# Fitting an antibody to a mixed charged and nonpolar surface

How does a binder grip a surface where lysines and acidic residues lie among methionine, valine and tryptophan? Covering nonpolar groups is generally favorable, but a polar group stripped of water needs a new partner. This is the problem posed by a site formed from helices and a loop on the Immunity protein 30 domain-containing protein from Prevotellaceae.

Target sequence, possibly a single domain: MRTVHLERENENQSLIAINKDDEVEDSFCYKLFELGEFDVAKIQELVSYVSLNVLNNNEKNVLKWIIQGVNSCFAYHKDANDYYVIKNYSKKIEDKWGMEWEVVLNAALV

Starting antibody Fv: VH: QVQLQESGPGLVKPSQTLSLTCSFSGFPLFSNLRSFGWIRQPSGKGLEWLAHIYENDVATYNPSLKSRLTISKDTSKNQVSLKITSVTAADTAVYFCAHEGLLEFYYGYWGQGTLVTVSS VL: DIQMTQSTSSLSASVGDRVTITCRASQSIYGDLNWYQQKPGKAVKLLIYYASKLQSGVPSRFSGSGSGTDYTLTISSLQQEDFATYFCQQDFDYPFTFGQGTKLEIK

Modelled complex:
Amino acid sequence: MRTVHLERENENQSLIAINKDDEVEDSFCYKLFELGEFDVAKIQELVSYVSLNVLNNNEKNVLKWIIQGVNSCFAYHKDANDYYVIKNYSKKIEDKWGMEWEVVLNAALV
Amino acid sequence: QVQLQESGPGLVKPSQTLSLTCSFSGFPLFSNLRSFGWIRQPSGKGLEWLAHIYENDVATYNPSLKSRLTISKDTSKNQVSLKITSVTAADTAVYFCAHEGLLEFYYGYWGQGTLVTVSS
Amino acid sequence: DIQMTQSTSSLSASVGDRVTITCRASQSIYGDLNWYQQKPGKAVKLLIYYASKLQSGVPSRFSGSGSGTDYTLTISSLQQEDFATYFCQQDFDYPFTFGQGTKLEIK
């Protein structure tokens, strides 16, 4: 189990909130939503952060947005009428998301 | 200090069902998610992935054996089990269980393996 | 199925040598490549995950690199305890598949 170091947080943004900052082009959400790249290391960091911290209301709101966005990306990827593609899509990545990562993230919203 | 230990029958006759159990220790029940796999290795040959079970008990199987495999988990006993039906000599192998945690995308901890021989 | 090929089945090297073991995937696996060490009678040990990340407790002489379809494991200064068989494995998609292994023999 890796310990999330406090120095990974932006001084004015948490690991969750940085995903809504469209000036941060290496965040998990930017890479997935804009570039079609599912960055496994980034989602693992996010899940670890959520597992080790109590979230404030802003973080919970952003996390809801992240979860909805990821689910939309999988849906768009599978839609024959949508141009969006997850470049590194595999059934394994989608299974790991829905069966484990999303479950942990949703538990933090309660 | 995650530890994994396979146990199995050693010898199984053709056409019977092979049952394996993997016991885990070092996992607090509620602090780590638990995903596990089974891998086998016939003597002098490579490794073959068999099955994986996720935290919520959804399972995936190697399609080459899918109709013969069942993976299950009993969290109250810290055990994962594998059954292989209708065994033949081709199922003779060392069988390993392995752990993939929530924060690990890979099999980070393996048991030492248990040999199963299918013979008349 | 994604096939993993280790073109060399055995290598001989001396203590202190730099050793490179290669692995090729039949399609891009986006860095979802692990390296394992197997010694007789011992549990399989993870060395490298996600192509280049060193597992906790593994000596720093081990490193991994590669992208796309081509991956390497490097041992920068071979030690006597490194006598073993090394397997690559992809976990990008089902079924998860392994290379045939490379047996490292130390002279």
């Amino acid at each position: 189990m890796r310990t999330v170091h406090l120095e990974r947080e932006n001084e004015n943004q948490s690991l969750i909130a940085i995903n809504k900052d469209d000036e941060v082009e290496d965040s998990f959400c930017y890479k997935l939503f804009e570039l079609g790249e599912f960055d496994v290391a980034k989602i693992q960091e996010l899940v670890s952060y959520v597992s080790l911290n109590v979230l404030n209301n802003n973080e919970k709101n952003v996390l809801k947005w992240i979860i909805q966005g990821v689910n939309s990306c999988f849906a768009y990827h599978k839609d024959a009428n949508d141009y969006y593609v997850i470049k590194n899509y595999s059934k394994k990545i989608e299974d790991k998301w829905g069966m484990e990562w999303e479950v942990v993230l949703n538990a933090a919203l309660v | 200090q995650v530890q994994l230990q396979e146990s199995g029958p050693g010898l199984v006759k053709p056409s019977q069902t092979l049952s394996l159990t993997c016991s885990f220790s070092g996992f607090p029940l509620f602090s780590n998610l638990r995903s596990f796999g089974w891998i086998r290795q016939p003597s002098g040959k490579g490794l073959e992935w068999l099955a994986h079970i996720y935290e919520n008990d959804v399972a995936t199987y190697n399609p080459s054996l899918k109709s013969r495999l069942t993976i299950s988990k009993d969290t109250s006993k810290n055990q994962v089990s594998l059954k292989i039906t209708s065994v033949t000599a081709a199922d003779t192998a060392v069988y390993f269980c392995a752990h993939e945690g929530l924060l690990e995308f890979y099999y980070g901890y393996w048991g030492q393996g248990t040999l199963v021989t299918v013979s008349s | 199925d994604i096939q993993m090929t280790q073109s060399t089945s055995s290598l001989s090297a001396s203590v202190g040598d730099r050793v490179t073991i290669t692995c090729r995937a039949s399609q891009s696996i986006y860095g979802d490549l692990n390296w394992y060490q197997q010694k007789p009678g011992k549990a399989v040990k993870l060395l490298i995950y996600y192509a280049s990340k060193l597992q906790s407790g593994v000596p720093s002489r081990f490193s991994g690199s590669g992208s796309g379809t081509d991956y390497t494991l490097t041992i920068s200064s071979l030690q006597q305890e490194d006598f073993a068989t090394y397997f690559c494995q992809q976990d990008f998609d089902y079924p998860f598949t392994f290379g045939q292994g490379t047996k490292l023999e130390i002279k």

All structures and outcomes here come from computational predictions of the interface, not from measurements. HC and LC mark the binder's heavy and light chains, and numbering runs sequentially along each chain. Each design mutates the incumbent, the best design so far.

## The heavy chain at the helical face

Q: With HC E55H, in CDR-H2, is binding to the target tightened or loosened?

A: Greatly tightened, the prediction says. HC Glu55 makes a backbone hydrogen bond with target Glu100, whereas histidine bonds to the backbone of target Met99. HC Phe105 also gains a backbone hydrogen bond with target Lys92. Removing a negative charge near a target acid plausibly helps. This design becomes the incumbent.

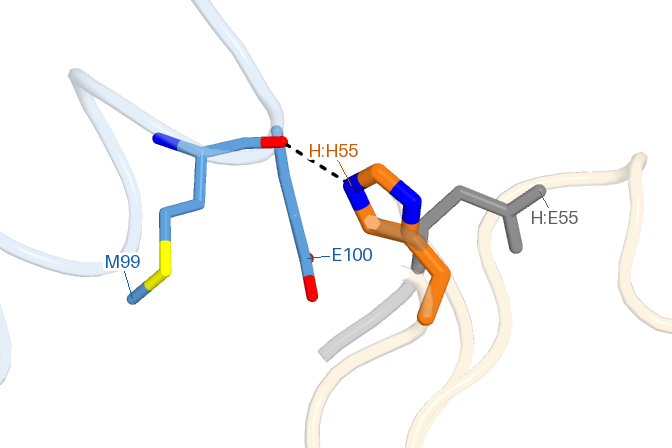
HC E55H, with the old side chain gray, the new one orange, and target Met99 and Glu100 blue. Here and below, any dashes link polar atoms that lie close in one sampled model; the text goes by what most predictions agree on, which may be fewer bonds.

Q: Could HC S35Y, in CDR-H1, weaken the interaction?

A: Yes, it is expected to weaken it severely. Serine hydrogen-bonds to target Glu100, while the tyrosine cannot be placed reliably. Its ring may be too bulky for the space, and serine stays.

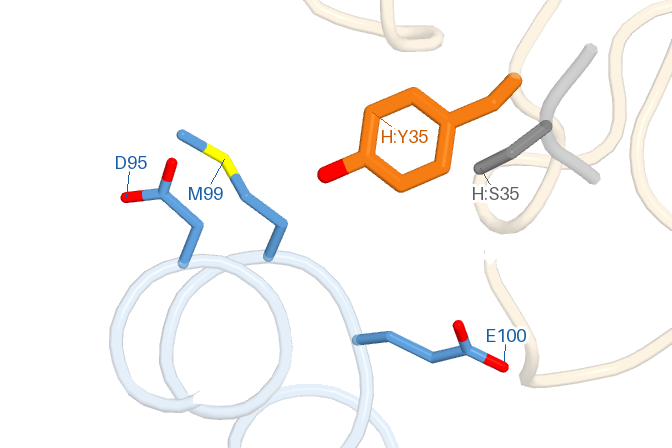
HC S35Y with target Asp95, Met99 and Glu100.

## The light chain and the target's loop

Q: What would you expect LC Y30N, in CDR-L1, to do to binding strength, if anything?

A: Probably weaken it greatly, as modelled. Tyrosine lies against target Lys87 and Asn88 and hydrogen-bonds to that lysine's backbone. Asparagine, apparently too short, only grazes target Asn88, and the backbone bond between HC Phe105 and target Lys92 disappears.

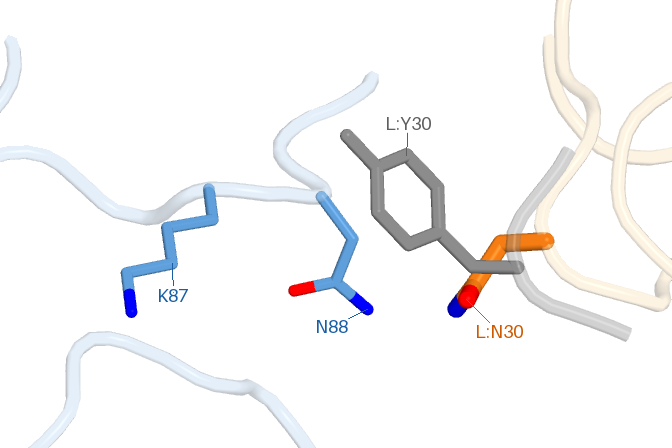
LC Y30N with target Lys87 and Asn88.

Q: Does LC Y94I, in CDR-L3, tighten or loosen binding?

A: It loosens predicted binding sharply. Tyrosine rests against target Lys91 and Lys92 and hydrogen-bonds to target Asp95. Isoleucine has no dependable modelled position, but it lacks both the flat ring and the hydroxyl that seem to suit this patch.

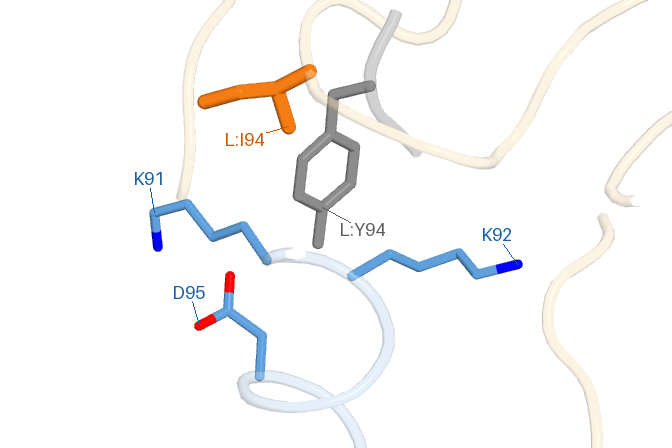
LC Y94I with target Lys91, Lys92 and Asp95.

Q: Might LC Q55W, in CDR-L2, weaken the interaction?

A: Yes, weaker binding is predicted. Neither residue contacts the target consistently. Yet HC Glu100 loses its salt bridge to target Lys92, and HC Gly101 and HC Leu102 lose backbone bonds with target Lys96 and Trp101, respectively. The large indole may disturb CDR-H3 indirectly.

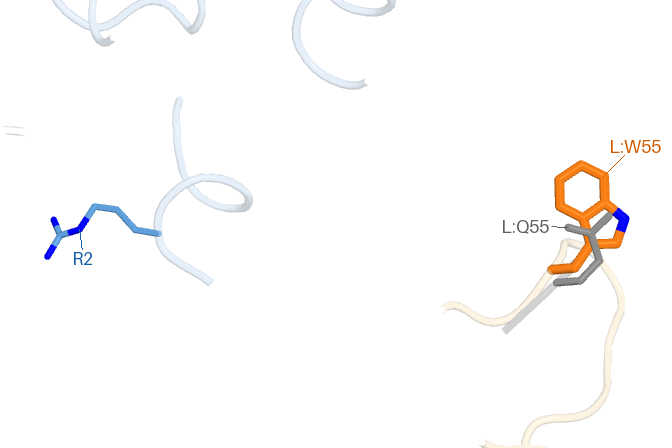
LC Q55W with target Arg2.

Q: What, if anything, should LC F92N, in CDR-L3, do to affinity?

A: We should expect it to fall. Phenylalanine covers target Asn88, Tyr89 and Ser90. Asparagine keeps the backbone hydrogen bond with target Ser90 but gives up the packing, which likely explains the cost. HC Phe105 also loses its backbone bond with target Lys92.

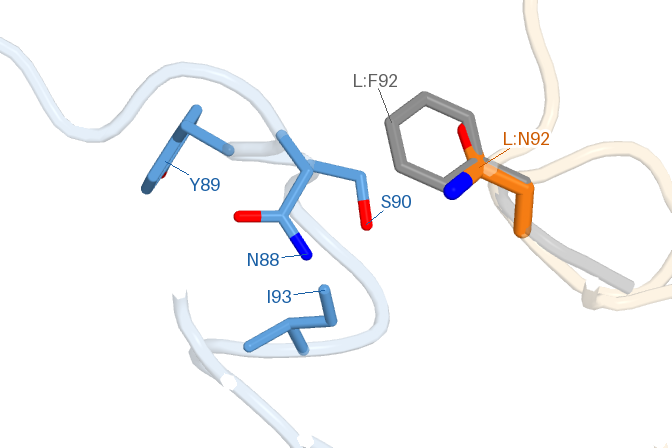
LC F92N with target Asn88, Tyr89, Ser90 and Ile93.

Q: With LC D93I, next along CDR-L3, is binding tighter or looser?

A: Much looser, by the look of the prediction. Aspartate sits against target Ser90 and hydrogen-bonds to the backbone of target Lys91 and Lys92. Where isoleucine would sit is uncertain, but its hydrocarbon side chain cannot make such bonds.

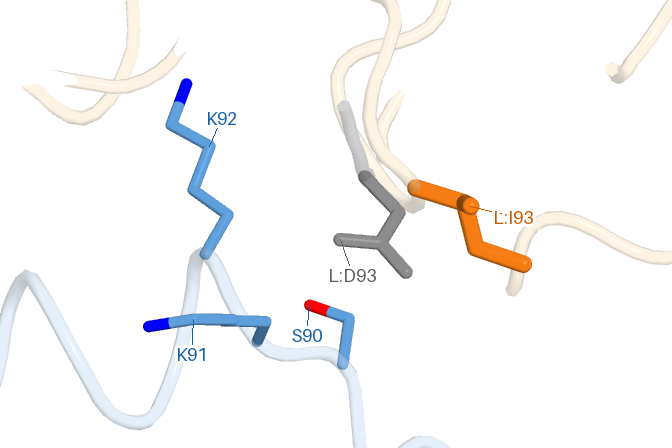
LC D93I with target Ser90, Lys91 and Lys92.

Q: Could LC F92L weaken the interaction?

A: Unlikely; predicted binding stays similar. Leucine gives up target Asn88 and Tyr89 but retains both packing and the backbone bond at target Ser90, while LC Asp91 gains a salt bridge to target Lys92. Set beside asparagine, this suggests that nonpolar bulk matters more than aromaticity. The incumbent keeps phenylalanine.

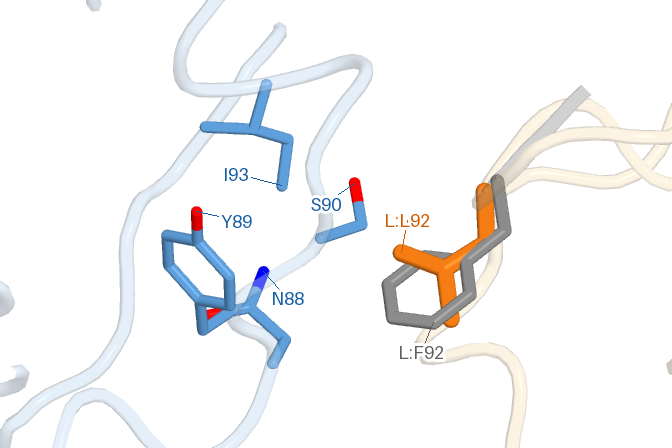
LC F92L with target Asn88, Tyr89, Ser90 and Ile93.

## CDR-H3 against the helices

Q: What would you expect from HC L102I, in CDR-H3?

A: Probably no change in computed binding. Isoleucine, like leucine, nestles against target Glu100 and Val104 and makes a backbone bond with target Trp101. A salt bridge appears between LC Asp91 and target Lys92, but the isomers seem interchangeable, and the incumbent stands.

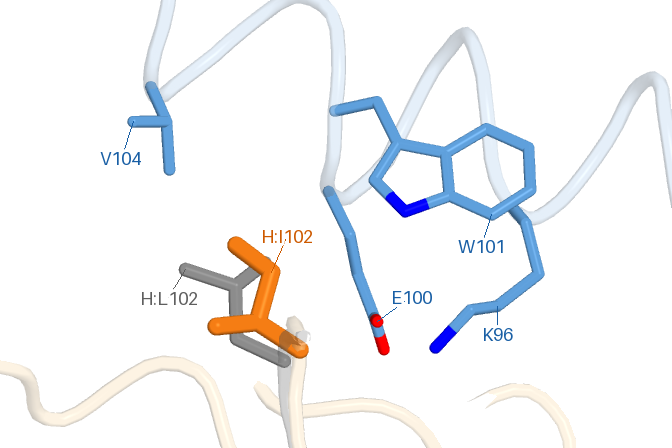
HC L102I with target Lys96, Glu100, Trp101 and Val104.

Q: With HC L102V, is binding tightened or loosened?

A: Tightened, as modelled. Valine keeps the contacts with target Glu100 and Trp101 but releases target Val104, which HC Phe30 now meets. HC Phe105 loses its backbone bond with target Lys92. The smaller side chain may let CDR-H1 settle closer. Valine joins HC His55 in the incumbent.

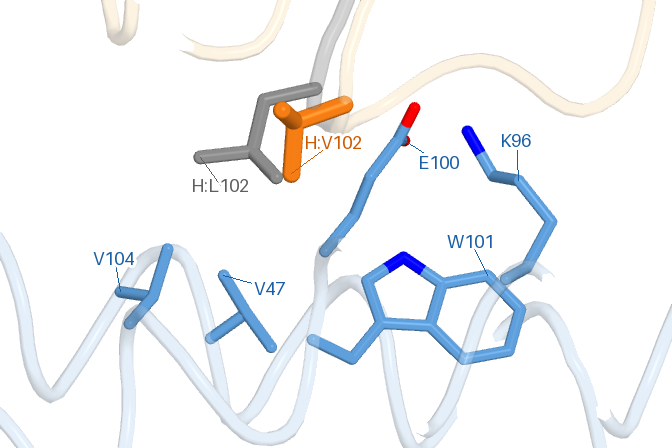
HC L102V with target Val47, Lys96, Glu100, Trp101 and Val104.

## Around the target's lysines

Q: Could LC Y30D, in CDR-L1, weaken the interaction?

A: Yes, a large loss is predicted. Aspartate touches and hydrogen-bonds to target Asn88 but loses tyrosine's bond to the backbone of target Lys87. HC Asn56 also parts from target Met99, and LC Phe92 from target Tyr89. As with asparagine, a short polar group seems unable to replace tyrosine's reach.

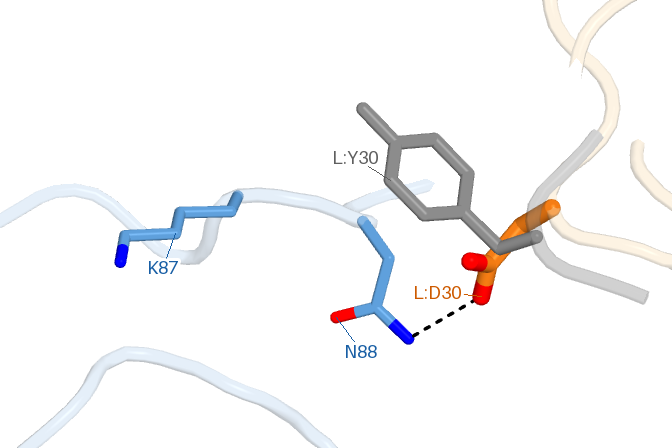
LC Y30D with target Lys87 and Asn88.

Q: How would you expect LC D91W, in CDR-L3, to affect binding?

A: The prediction is that it weakens it. Tryptophan keeps the backbone bond with target Lys92 and replaces the salt bridge with packing, while LC Asp32 pairs with that lysine. Elsewhere, HC Phe30 leaves target Ser51 and Val104, HC Tyr54 leaves target Asp95, and HC Glu100 nears the like-charged target Glu100. The added bulk may shift the interface.

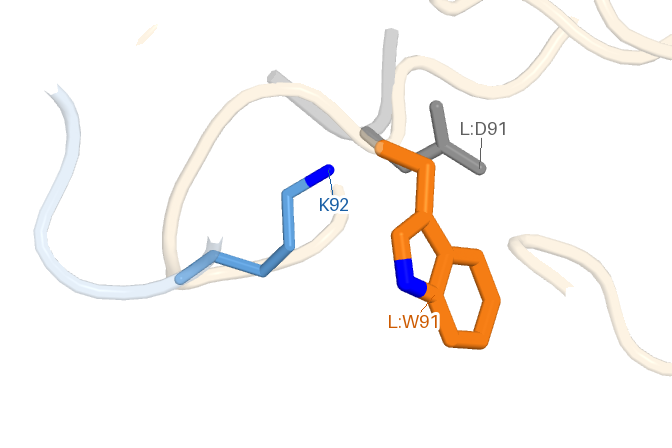
LC D91W with target Lys92.

Q: Does LC D91S tighten or loosen binding?

A: Seemingly neither, in the model. Serine only brushes target Lys92, losing the salt bridge and backbone bond, and HC Glu100 again approaches target Glu100. The charge therefore looks dispensable, which points to size as tryptophan's problem. Aspartate stays.

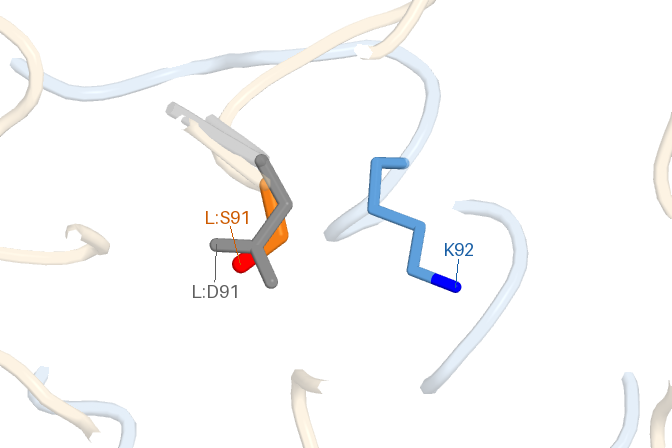
LC D91S with target Lys92.

Q: Could HC F105L, in CDR-H3, weaken the interaction?

A: Unlikely; it is expected to stay similar. Both side chains contact target Val40, Lys92, Ile93, Lys96 and Trp101, so a ring seems optional. HC Val102 gains a backbone bond with target Lys96, while HC Glu100 nears target Glu100, effects that may offset each other. Phenylalanine remains.

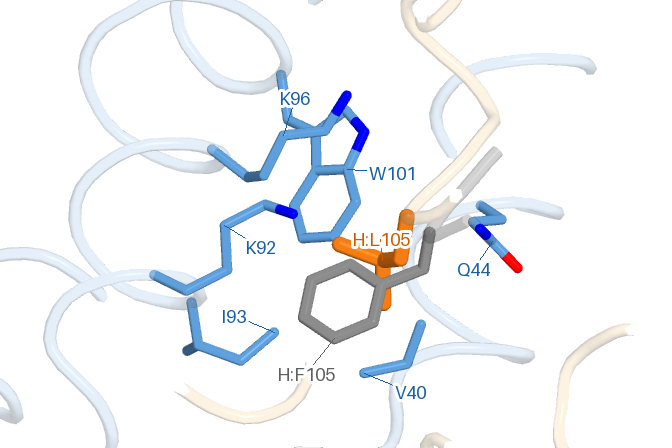
HC F105L with target Val40, Gln44, Lys92, Ile93, Lys96 and Trp101.

Q: What should LC D93S, in CDR-L3, do to binding strength?

A: Probably reduce it, going by the prediction. Aspartate leans on target Ser90 and bonds to the backbone of target Lys91. Serine makes only glancing contact with target Ser90. Although polar, it is apparently too short to supply that bond.

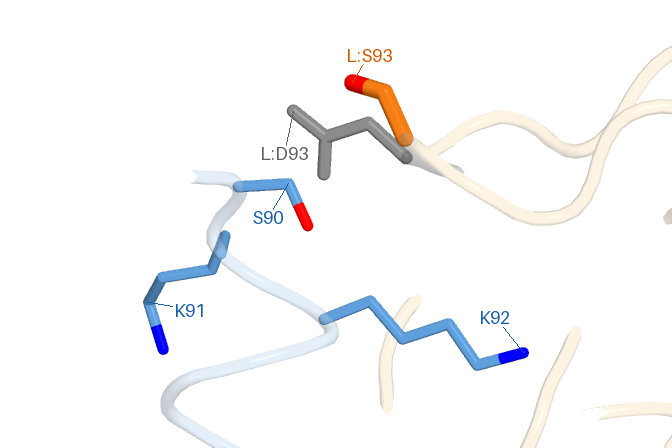
LC D93S with target Ser90, Lys91 and Lys92.

## Where loop meets helix

Q: With HC T60Y, in CDR-H2, is binding tightened or loosened?

A: Tightened, by the look of the model. Threonine scarcely reaches target Asp95, whereas tyrosine lies against it and hydrogen-bonds to it, although HC Tyr54 loses its own contact there. A longer hydrogen-bond donor seems to suit this acid, and the mutation enters the incumbent.

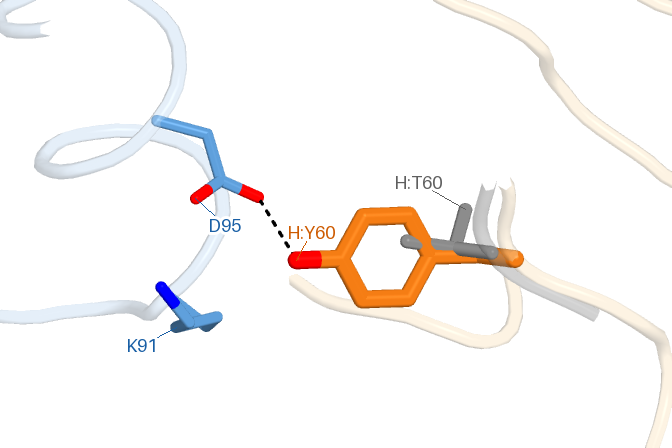
HC T60Y with target Lys91 and Asp95.

Q: Could LC D93N, in CDR-L3, weaken the interaction?

A: Unlikely; computed binding is about the same. Asparagine preserves aspartate's packing against target Ser90 and its bond to the backbone of target Lys91. Taken with isoleucine and serine, this suggests that shape and hydrogen bonding matter more than charge. The incumbent is retained.

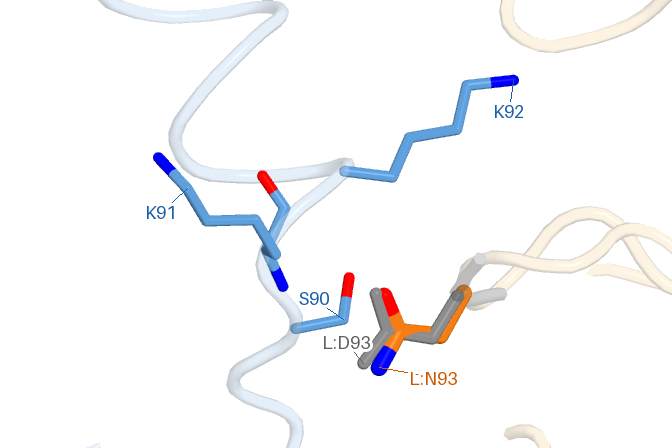
LC D93N with target Ser90, Lys91 and Lys92.

## The whole interface

The best design carries HC E55H + HC T60Y + HC L102V. It is predicted to bind far better than the start, and its interface is modelled with confidence.

Final sequence: VH: QVQLQESGPGLVKPSQTLSLTCSFSGFPLFSNLRSFGWIRQPSGKGLEWLAHIYHNDVAYYNPSLKSRLTISKDTSKNQVSLKITSVTAADTAVYFCAHEGVLEFYYGYWGQGTLVTVSS VL: DIQMTQSTSSLSASVGDRVTITCRASQSIYGDLNWYQQKPGKAVKLLIYYASKLQSGVPSRFSGSGSGTDYTLTISSLQQEDFATYFCQQDFDYPFTFGQGTKLEIK

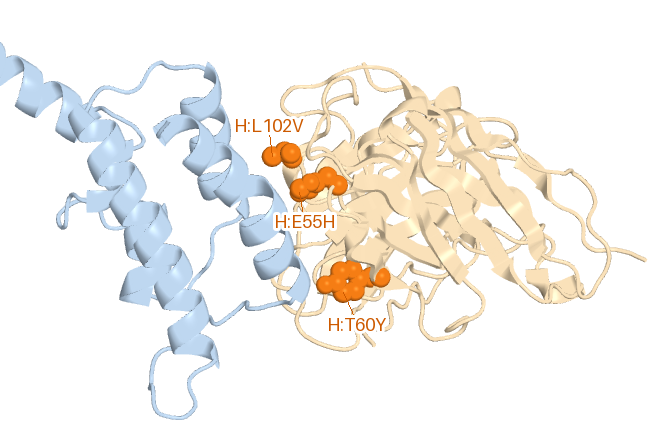
The final complex, with the target pale blue, the binder pale orange and side chains that differ from the start as orange spheres.

Along the target's helices, the predictions favor histidine over glutamate at HC 55, beside target Met99, and a tyrosine at HC 60 that reaches target Asp95. In CDR-H3 they favor compact valine at HC 102 and accept phenylalanine or leucine at HC 105. HC Glu100, never itself varied, forms salt bridges with target Lys92 and Lys96.

Around the target's loop, they favor keeping tyrosines at LC 30 and LC 94, where packing and hydrogen bonding come together. LC 92 appears to need a sizeable nonpolar side chain, and LC 93 an aspartate or asparagine that reaches the target's backbone. LC 91 tolerates either aspartate or serine.

The predictions discourage short polar residues at LC 30 and LC 92, serine at LC 93, and isoleucine at LC 93 or LC 94. They also argue against large aromatics at HC 35, LC 55 and LC 91, so added bulk seems worthwhile only where it has both room and a partner.